# Reading Substitutions in an Antibody Fv against Acylphosphatase

The target is an acylphosphatase from Conifers II; the sequence may be one domain of it.

Target sequence: MTGPFAHNSVCKISLSSNFLSTLKMSSGSSSTSAKTVNVRVKGVVQGVFYRKWTAENAQQLGLKGWVRNRRDGTVEAVISGDPKSVDDMLQRCKRGPPAAVVTGVDINPTQEAVGQTFDLKPTQ

Starting antibody Fv, the first current lead, numbered sequentially along each chain: VH: QVQLVQSGAEVKKPGSSVKVSCKASGYTFSDNSVNWVRQAPGQGLEWMGRIYTYRRTTDYNGKFKGRVTITADKSTSTAYMELSSLRSEDTAVYYCARYNFFIMDTDYWGQGTLVTVSS VL: DIVMTQTPLSLPVTPGEPASISCRSSKSLDDYDDDVYIYWYLQKPGQSPQLLIYQLSKRASGVPDRFSGSGSGTDFTLKISRVEAEDVGVYYCAQDEYFPLTFGGGTKVEIK

A model of the two together, with the target as the first chain:
């Protein structure tokens, strides 16, 4: 189920990478066919590694954004990148990690700006 | 049965480069990351970086300051780690290790590759 | 980088007796909920490392229940309730809360 290499992949700090990518996203809201969605995952989805699982899969797919637990028991994410990769990620979210029981996934388009990484955020 | 088989031992001169291969079998290569960890003689473990093989995205330990490059070839299910500008302190056993982000309760390691840097 | 300090460096044991290994981080390893990203590995003589404990206290597949992990803040512990001869080797803790992933310096467990 786990190894030490699954975590913090989205926390890599690279000055050149973060800087250049952030500038492009900030200035280029019309720059390509990037797809950005807000996702709310319902079910038994907290305490099952859902946030780390999401970040690892997003990194696998080259996606940016963030994921956090919500106090209502759901997992919320913003996922941005190549439309086919975003769609792939959304399909994965319907299943989640092995211990998760996903009962619903609400998907809404968003214009939220994202950084150059896929971040884990604190519960709110 | 999951296997990670690494290339053989190498002896290198300071200033040169080494490229270690890690051939995977027994699992879906693209659903996994390959991590690289080294161990100097009589010393502990040091994480070098990883590659997520689906889109070949990488993370590197900044301690190596651009000297490490990790790549993967999906058609041969093989990951590679190249370390450049070798120094004597790079003498170590280099391990690849597989992690599956869908099955999170186990890992698999290659047998290790000894790289000796000496003049 | 987060420094993981293990004690003791060497731990001679008699088979059948308990053993305890400490790992201290240079910074509190806050989790984002119930997840604490502390791992324990065993490297048996002549072998590659193998995962024992993930996420602080969960045993990896096939790991006997005599191994247990615990801790909080900066202080983490691996316990072996009854050491067996096959448990000899070097034990490493690792943290994956803060990039980059870092290992402890190791604790050599050996039969005295």

All structures and outcomes here are computed, not measured, and no experiment has yet tested any of these effects.

## VH Y54R, VH D105N and VL Y98D

What happens when these three substitutions are made together? In the current lead, VH Tyr54 (CDR-H2) packs against the target's Gln60 and Leu61. VH Asp105 (CDR-H3) has no lasting target contact, and VL Tyr98 (CDR-L3) only grazes the target's Asn8.

Result: The modelled interaction is essentially unchanged, so the current lead stays. VH Arg54 keeps the packing and adds a salt bridge to the target's Asp88, but it also lies near the like-charged Arg92. Attraction and repulsion may partly cancel, though three changes are mixed here.

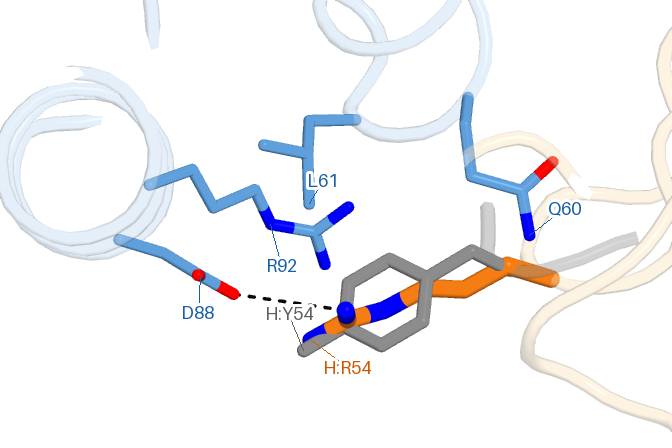
Close-up of VH Y54R with the target's Gln60, Leu61, Asp88 and Arg92; old side chain gray, new one orange, target residues blue. These views use one predicted model apiece and draw its polar contacts as dashes; some don't hold up in repeat predictions, and the text doesn't count them.

## VH A97F

Does a large aromatic side chain help at VH position 97, in CDR-H3? Ala97 has no lasting contact with the target.

Result: Predicted affinity stays about level, and the substitution is not kept. Phe97 finds no lasting target contact either, which probably explains the small effect.

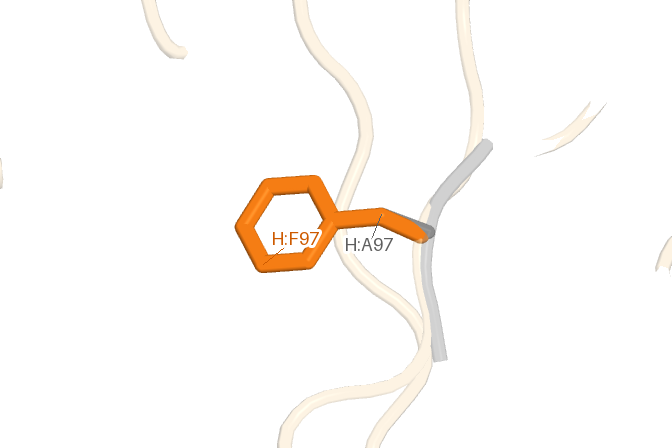
Close-up of VH A97F, the old binder laid onto the new pose, with no target residue close enough to be drawn.

## VL Y32D

What if an aromatic ring gives way to a small acid? VL Tyr32 (CDR-L1) packs against the target's Arg51, Lys121 and Pro122.

Result: The mutant is a better predicted binder and becomes the current lead. VL Asp32 forms a salt bridge with the target's Arg51, hydrogen-bonds to Thr123, including its backbone, and packs on Pro122 and Thr123. Neighboring VL Asp33 loses its own hydrogen bond to Thr123. A negative charge facing a basic residue is the likely benefit.

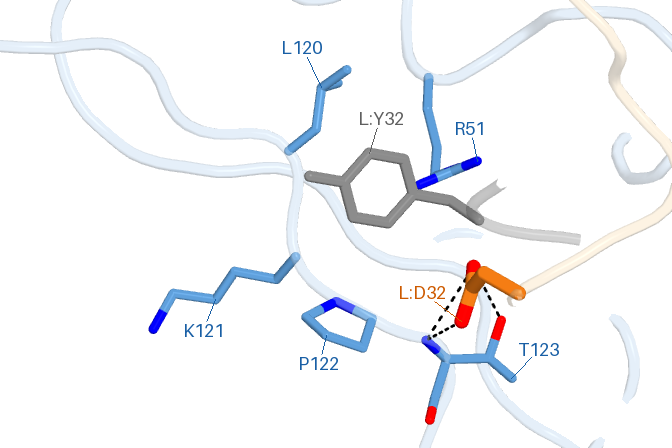
Close-up of VL Y32D with the target's Arg51, Leu120, Lys121, Pro122 and Thr123.

## VH T53Y, VL D32Y and VL D35V

Can the interface take two new tyrosines and lose two acids? VH Thr53 (CDR-H2) lies at the edge of the target's Gln60. VL Asp32 makes the Arg51 and Thr123 contacts just described. VL Asp35 (CDR-L1) packs on the target's Gly47 and Phe49, and its side chain hydrogen-bonds to the backbone of Val48 and Phe49.

Result: The mutant is expected to be a much weaker binder, and the current lead stays. The model settles on no reliable placement, so new contacts cannot be read. Losing both acids may contribute, but the three effects cannot be separated.

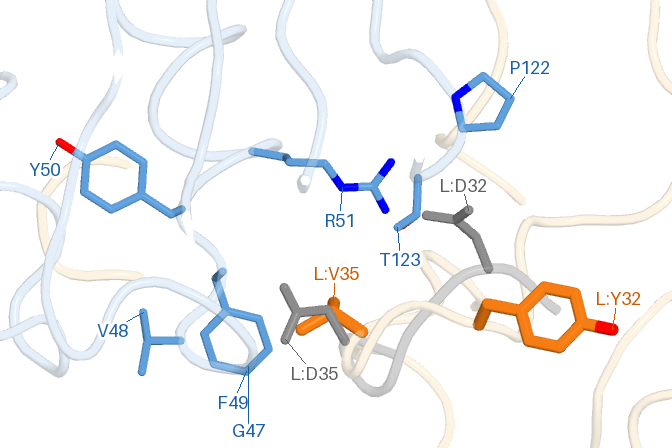
Close-up of VL D35V and VL D32Y with the target's Gly47, Val48, Phe49, Tyr50, Arg51, Pro122 and Thr123.

## VH F101V

Is a smaller hydrophobic side chain enough at VH position 101, in CDR-H3? Phe101 packs on the target's Glu56, Asn57 and Gln60, while its backbone hydrogen-bonds to Trp53.

Result: Predicted affinity increases, and the mutant becomes the current lead. Val101 packs on the same three residues, and its backbone now hydrogen-bonds to Asn57. The smaller side chain may simply fit more easily, since little packing is lost.

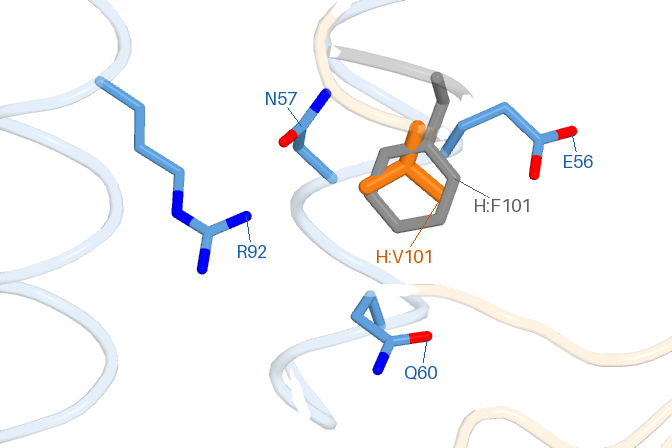
Close-up of VH F101V with the target's Glu56, Asn57, Gln60 and Arg92.

## VH S33H, VL V36T and VL Y37F

What do these three substitutions do together? The backbone of VH Ser33 (CDR-H1) hydrogen-bonds to the target's Gln60. In CDR-L1, VL Val36 sits at the fringe of Phe49, and VL Tyr37 packs on Phe49 and Lys52.

Result: The combination is computed to be strongly unfavorable, and none of it is kept. No dependable pose emerges, so the contacts do not show which substitution does the damage.

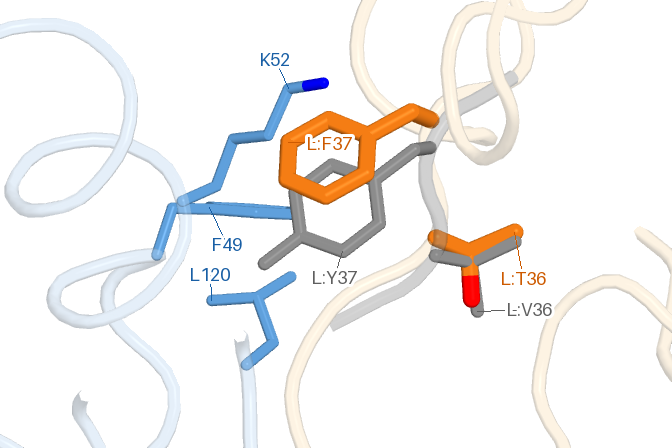
Close-up of VL Y37F and VL V36T with the target's Phe49, Lys52 and Leu120.

## VH V101H and VH F102Y

Can this stretch of CDR-H3 become more polar? VH Val101 packs on the target's Glu56, Asn57 and Gln60, with a backbone hydrogen bond to Asn57. VH Phe102 packs on Trp53 and Arg95, and its backbone hydrogen-bonds to Trp53.

Result: The modelled interaction gets far weaker, and the current lead stays. The predicted placement is too uncertain to interpret. Added polarity may suit this packed region poorly, but the pair does not reveal which residue matters more.

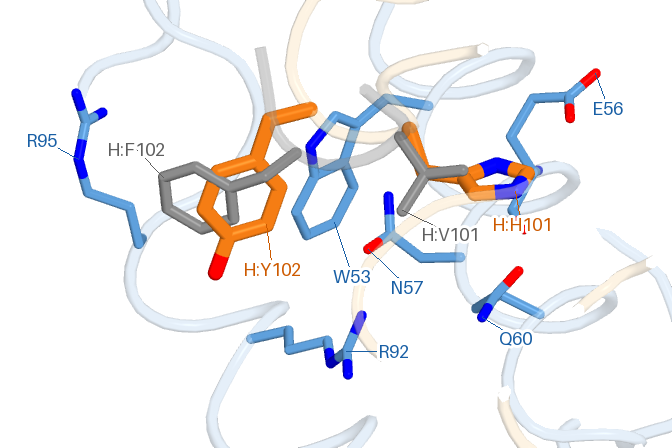
Close-up of VH V101H and VH F102Y, laid onto the earlier design's pose, with the target's Trp53, Glu56, Asn57, Gln60, Arg92 and Arg95.

## VH R55K

Does it matter which basic residue occupies VH position 55, in CDR-H2? Arg55 packs on the target's Gly62 and Asp82, forms a salt bridge with Asp82 and hydrogen-bonds to Ser85.

Result: The mutant is a better predicted binder and becomes the current lead. Yet Lys55 keeps only the packing on Gly62, so the listed contacts do not explain the gain.

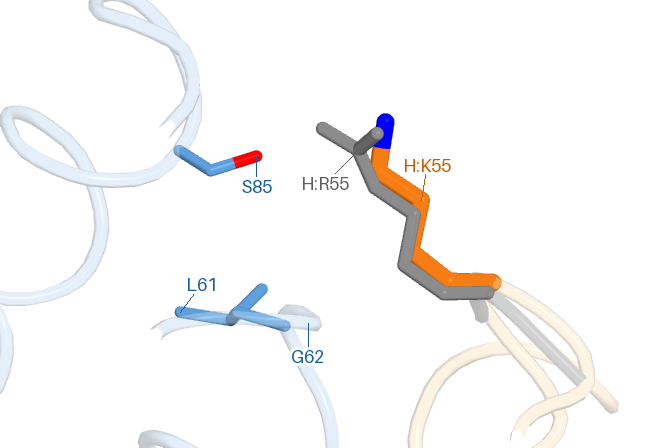
Close-up of VH R55K, the old binder laid onto the new pose, with the target's Leu61, Gly62 and Ser85.

## VH Y54R, VH T57H and VL Y37S

How does Y54R fare in this new setting, with two companions? VH Tyr54 now packs on the target's Leu61, VH Thr57 (CDR-H2) lightly touches Gln59, and VL Tyr37 packs on Phe49 and Lys52.

Result: The trio is computed to be favorable, and all three substitutions carry forward in the current lead. VH Arg54 packs on Gln60 and Leu61 and pairs with Asp88, again near Arg92. VH His57 makes only light contact with Ser17 and Gln59, and VL Ser37 gives up most of the tyrosine's packing. The gain cannot be assigned to any one of them.

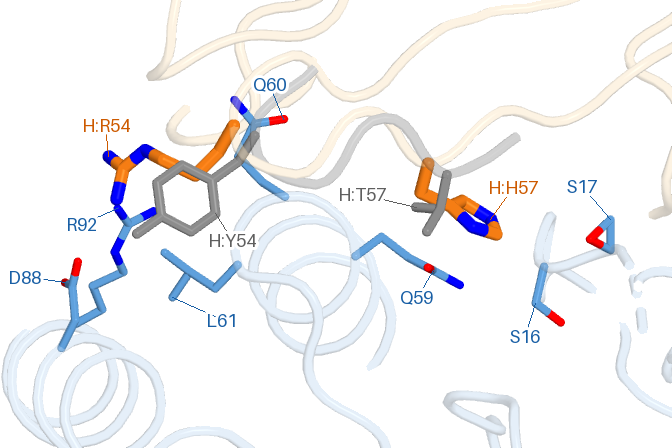
Close-up of VH Y54R and VH T57H with the target's Ser16, Ser17, Gln59, Gln60, Leu61, Asp88 and Arg92.

## VH N32L

Can a greasy side chain replace a polar one at VH position 32, in CDR-H1? The backbone of Asn32 hydrogen-bonds to the target's Gln60.

Result: The mutant is a poorer predicted binder, so the current lead stays. Leu32 loses that hydrogen bond and only skims Gln60. Its bulkier, nonpolar side chain may disfavor the local arrangement.

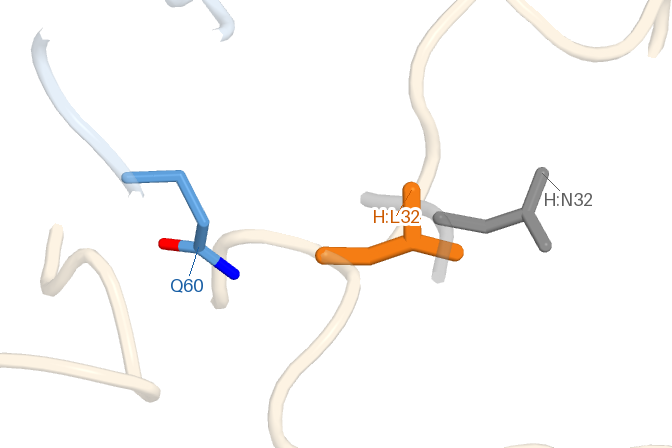
Close-up of VH N32L with the target's Gln60.

## VH N32S

What if the replacement at VH position 32 is small and polar? The starting contact is the same: a backbone hydrogen bond from Asn32 to the target's Gln60.

Result: Predicted affinity barely moves, and Asn32 remains in the current lead. Ser32 keeps the backbone hydrogen bond, which suggests that the asparagine side chain itself is not essential.

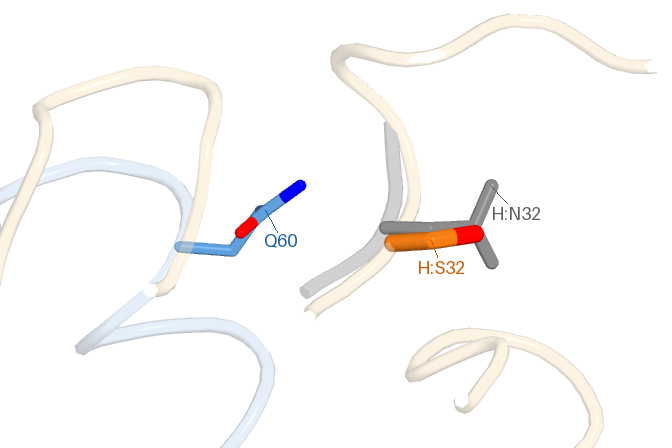
Close-up of VH N32S with the target's Gln60.

## VH N32E, VH R54P and VL D35F

What follows from changing three contact positions at once? The backbone of VH Asn32 bonds to the target's Gln60. VH Arg54 packs on Gln60 and Leu61 and pairs with Asp88, close to Arg92. VL Asp35 packs on Gly47 and Phe49 and hydrogen-bonds to the backbone of Val48 and Phe49.

Result: The mutant is expected to be a far weaker binder, and the current lead stays. No trustworthy pose shows the new contacts. Proline and phenylalanine cannot replace the charged interactions they displace, but the blame cannot be divided.

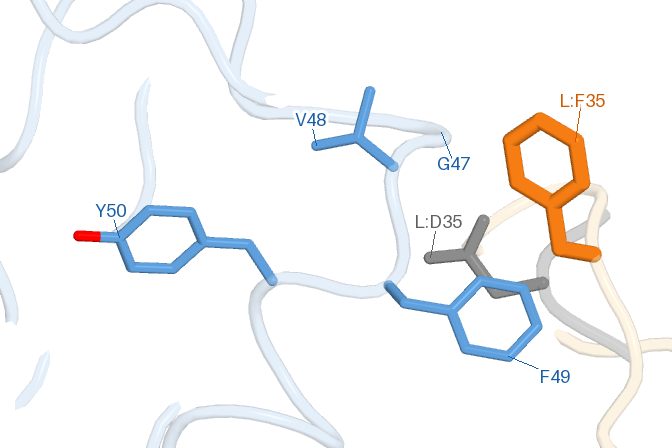
Close-up of VL D35F with the target's Gly47, Val48, Phe49 and Tyr50.

## VH R54Q

How much does the positive charge at VH position 54 contribute? Arg54 has the packing, the Asp88 salt bridge and the nearby Arg92 described above.

Result: The modelled interaction holds steady, and Arg54 stays in the current lead. Gln54 packs only on the target's Gln60. Losing the attraction to Asp88 may be offset by relief from Arg92.

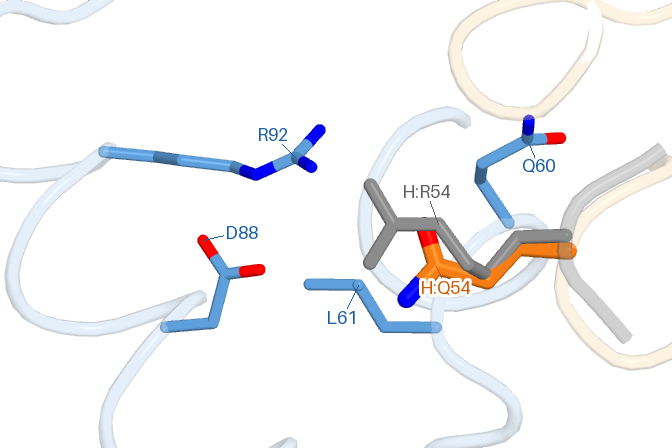
Close-up of VH R54Q with the target's Gln60, Leu61, Asp88 and Arg92.

## VH S30T and VL D35E

What does slightly more side chain do at these two positions? The backbone of VH Ser30 (CDR-H1) hydrogen-bonds to the target's Gln60. VL Asp35 has the Gly47, Val48 and Phe49 contacts already described.

Result: Predicted affinity increases, and both substitutions enter the current lead. VH Thr30 keeps its backbone bond. The side chain of VL Glu35 hydrogen-bonds to the backbone of Gly47, Val48 and Phe49, while its own backbone bonds to Lys52. The longer acid may reach more partners, but the pair leaves the credit shared.

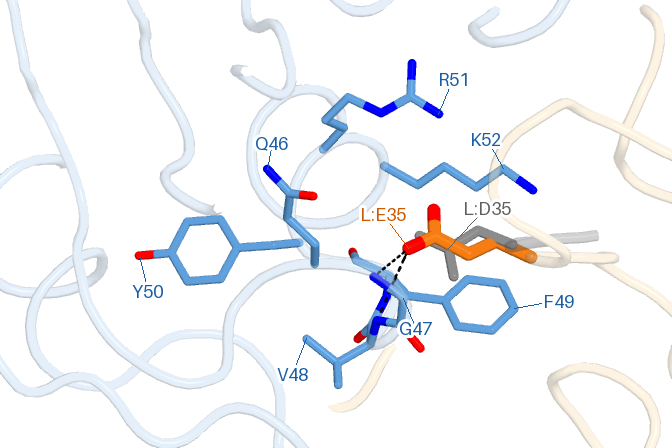
Close-up of VL D35E with the target's Gln46, Gly47, Val48, Phe49, Tyr50, Arg51 and Lys52.

## VH M104P

Can proline stand in for methionine at VH position 104, in CDR-H3? Met104 packs on the target's Lys52 and Trp53.

Result: The substitution is computed to be strongly unfavorable, and the current lead stays. Pro104 has no lasting target contact, and the pose shifts. Loss of the flexible, hydrophobic side chain is a likely cause.

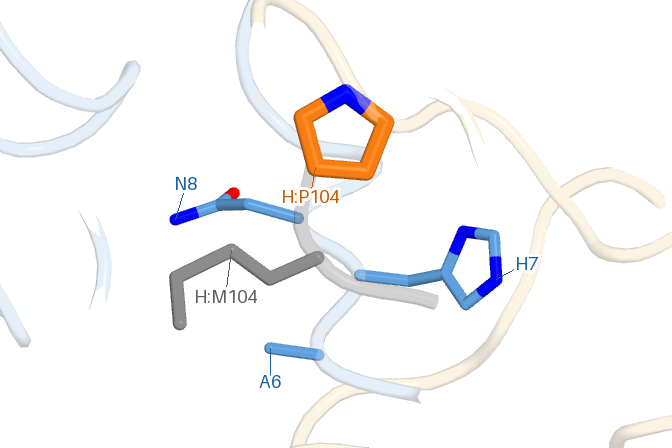
Close-up of VH M104P, the old binder laid onto the new pose, with the target's Ala6, His7 and Asn8.

## VH F102G and VL V36I

What if VH position 102 loses its side chain while VL position 36 gains some bulk? VH Phe102 packs on the target's Arg92, and its backbone hydrogen-bonds to Trp53. VL Val36 lightly touches Phe49 and Lys52.

Result: The modelled interaction gets weaker, and neither substitution is kept. VH Gly102 loses the hydrogen bond and the packing, leaving faint contacts, while VL Ile36 touches the same residues as before. The lost aromatic ring is a plausible cause, although the two changes are not separated.

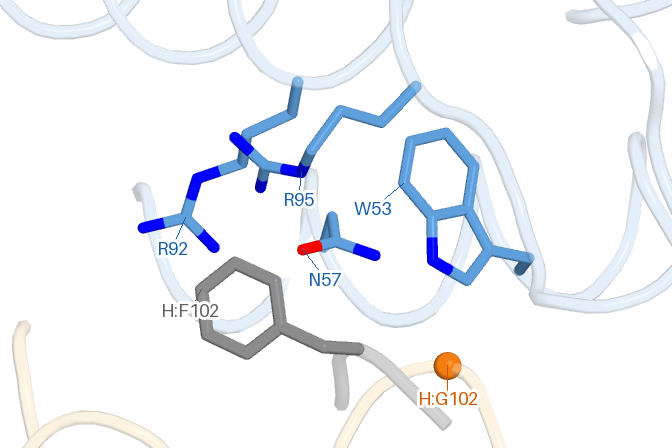
Close-up of VH F102G with the target's Trp53, Asn57, Arg92 and Arg95.

## The best design

The overall best is the mutant that adds VH S30T and VL D35E. It is predicted to bind far better than the starting design, and it also carries VH Y54R, R55K, T57H and F101V, and VL Y32D and Y37S.

Final antibody Fv: VH: QVQLVQSGAEVKKPGSSVKVSCKASGYTFTDNSVNWVRQAPGQGLEWMGRIYTRKRHTDYNGKFKGRVTITADKSTSTAYMELSSLRSEDTAVYYCARYNVFIMDTDYWGQGTLVTVSS VL: DIVMTQTPLSLPVTPGEPASISCRSSKSLDDDDDEVSIYWYLQKPGQSPQLLIYQLSKRASGVPDRFSGSGSGTDFTLKISRVEAEDVGVYYCAQDEYFPLTFGGGTKVEIK

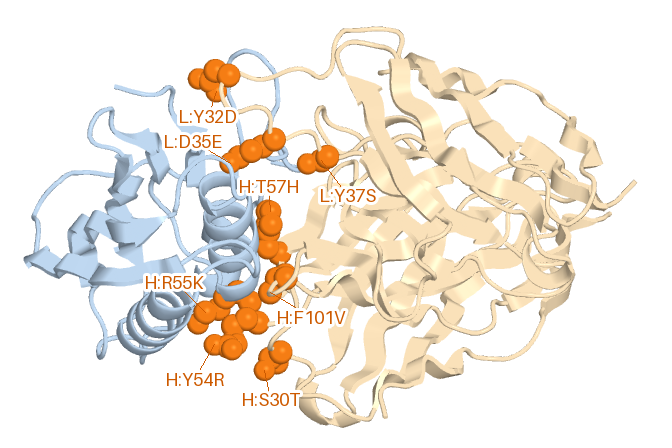
The whole final complex, target pale blue and binder pale orange, with side chains that differ from the start as orange spheres.

## What this target wants from a binder

The predictions favor acids in CDR-L1, facing the target's basic Arg51 and Lys52. Asp at VL 32 has the clearest support; Glu at VL 35 looks promising, but it arrived with another change. Hydrophobic replacements at VL 35 appear only in failing combinations.

In CDR-H3, the predictions favor compact Val at VH 101 and Met at VH 104, where proline is best avoided. Phe at VH 102 is worth keeping, though Tyr and Gly were tried there only alongside other changes.

CDR-H1 meets the target's Gln60 largely through its backbone. At VH 32, Asn and Ser serve about equally, while Leu is unfavorable. In CDR-H2, Lys is favored over Arg at VH 55 for reasons the contacts leave open. At VH 54, Arg and Gln are nearly equivalent, so a salt bridge to Asp88 should not be counted as a gain by itself.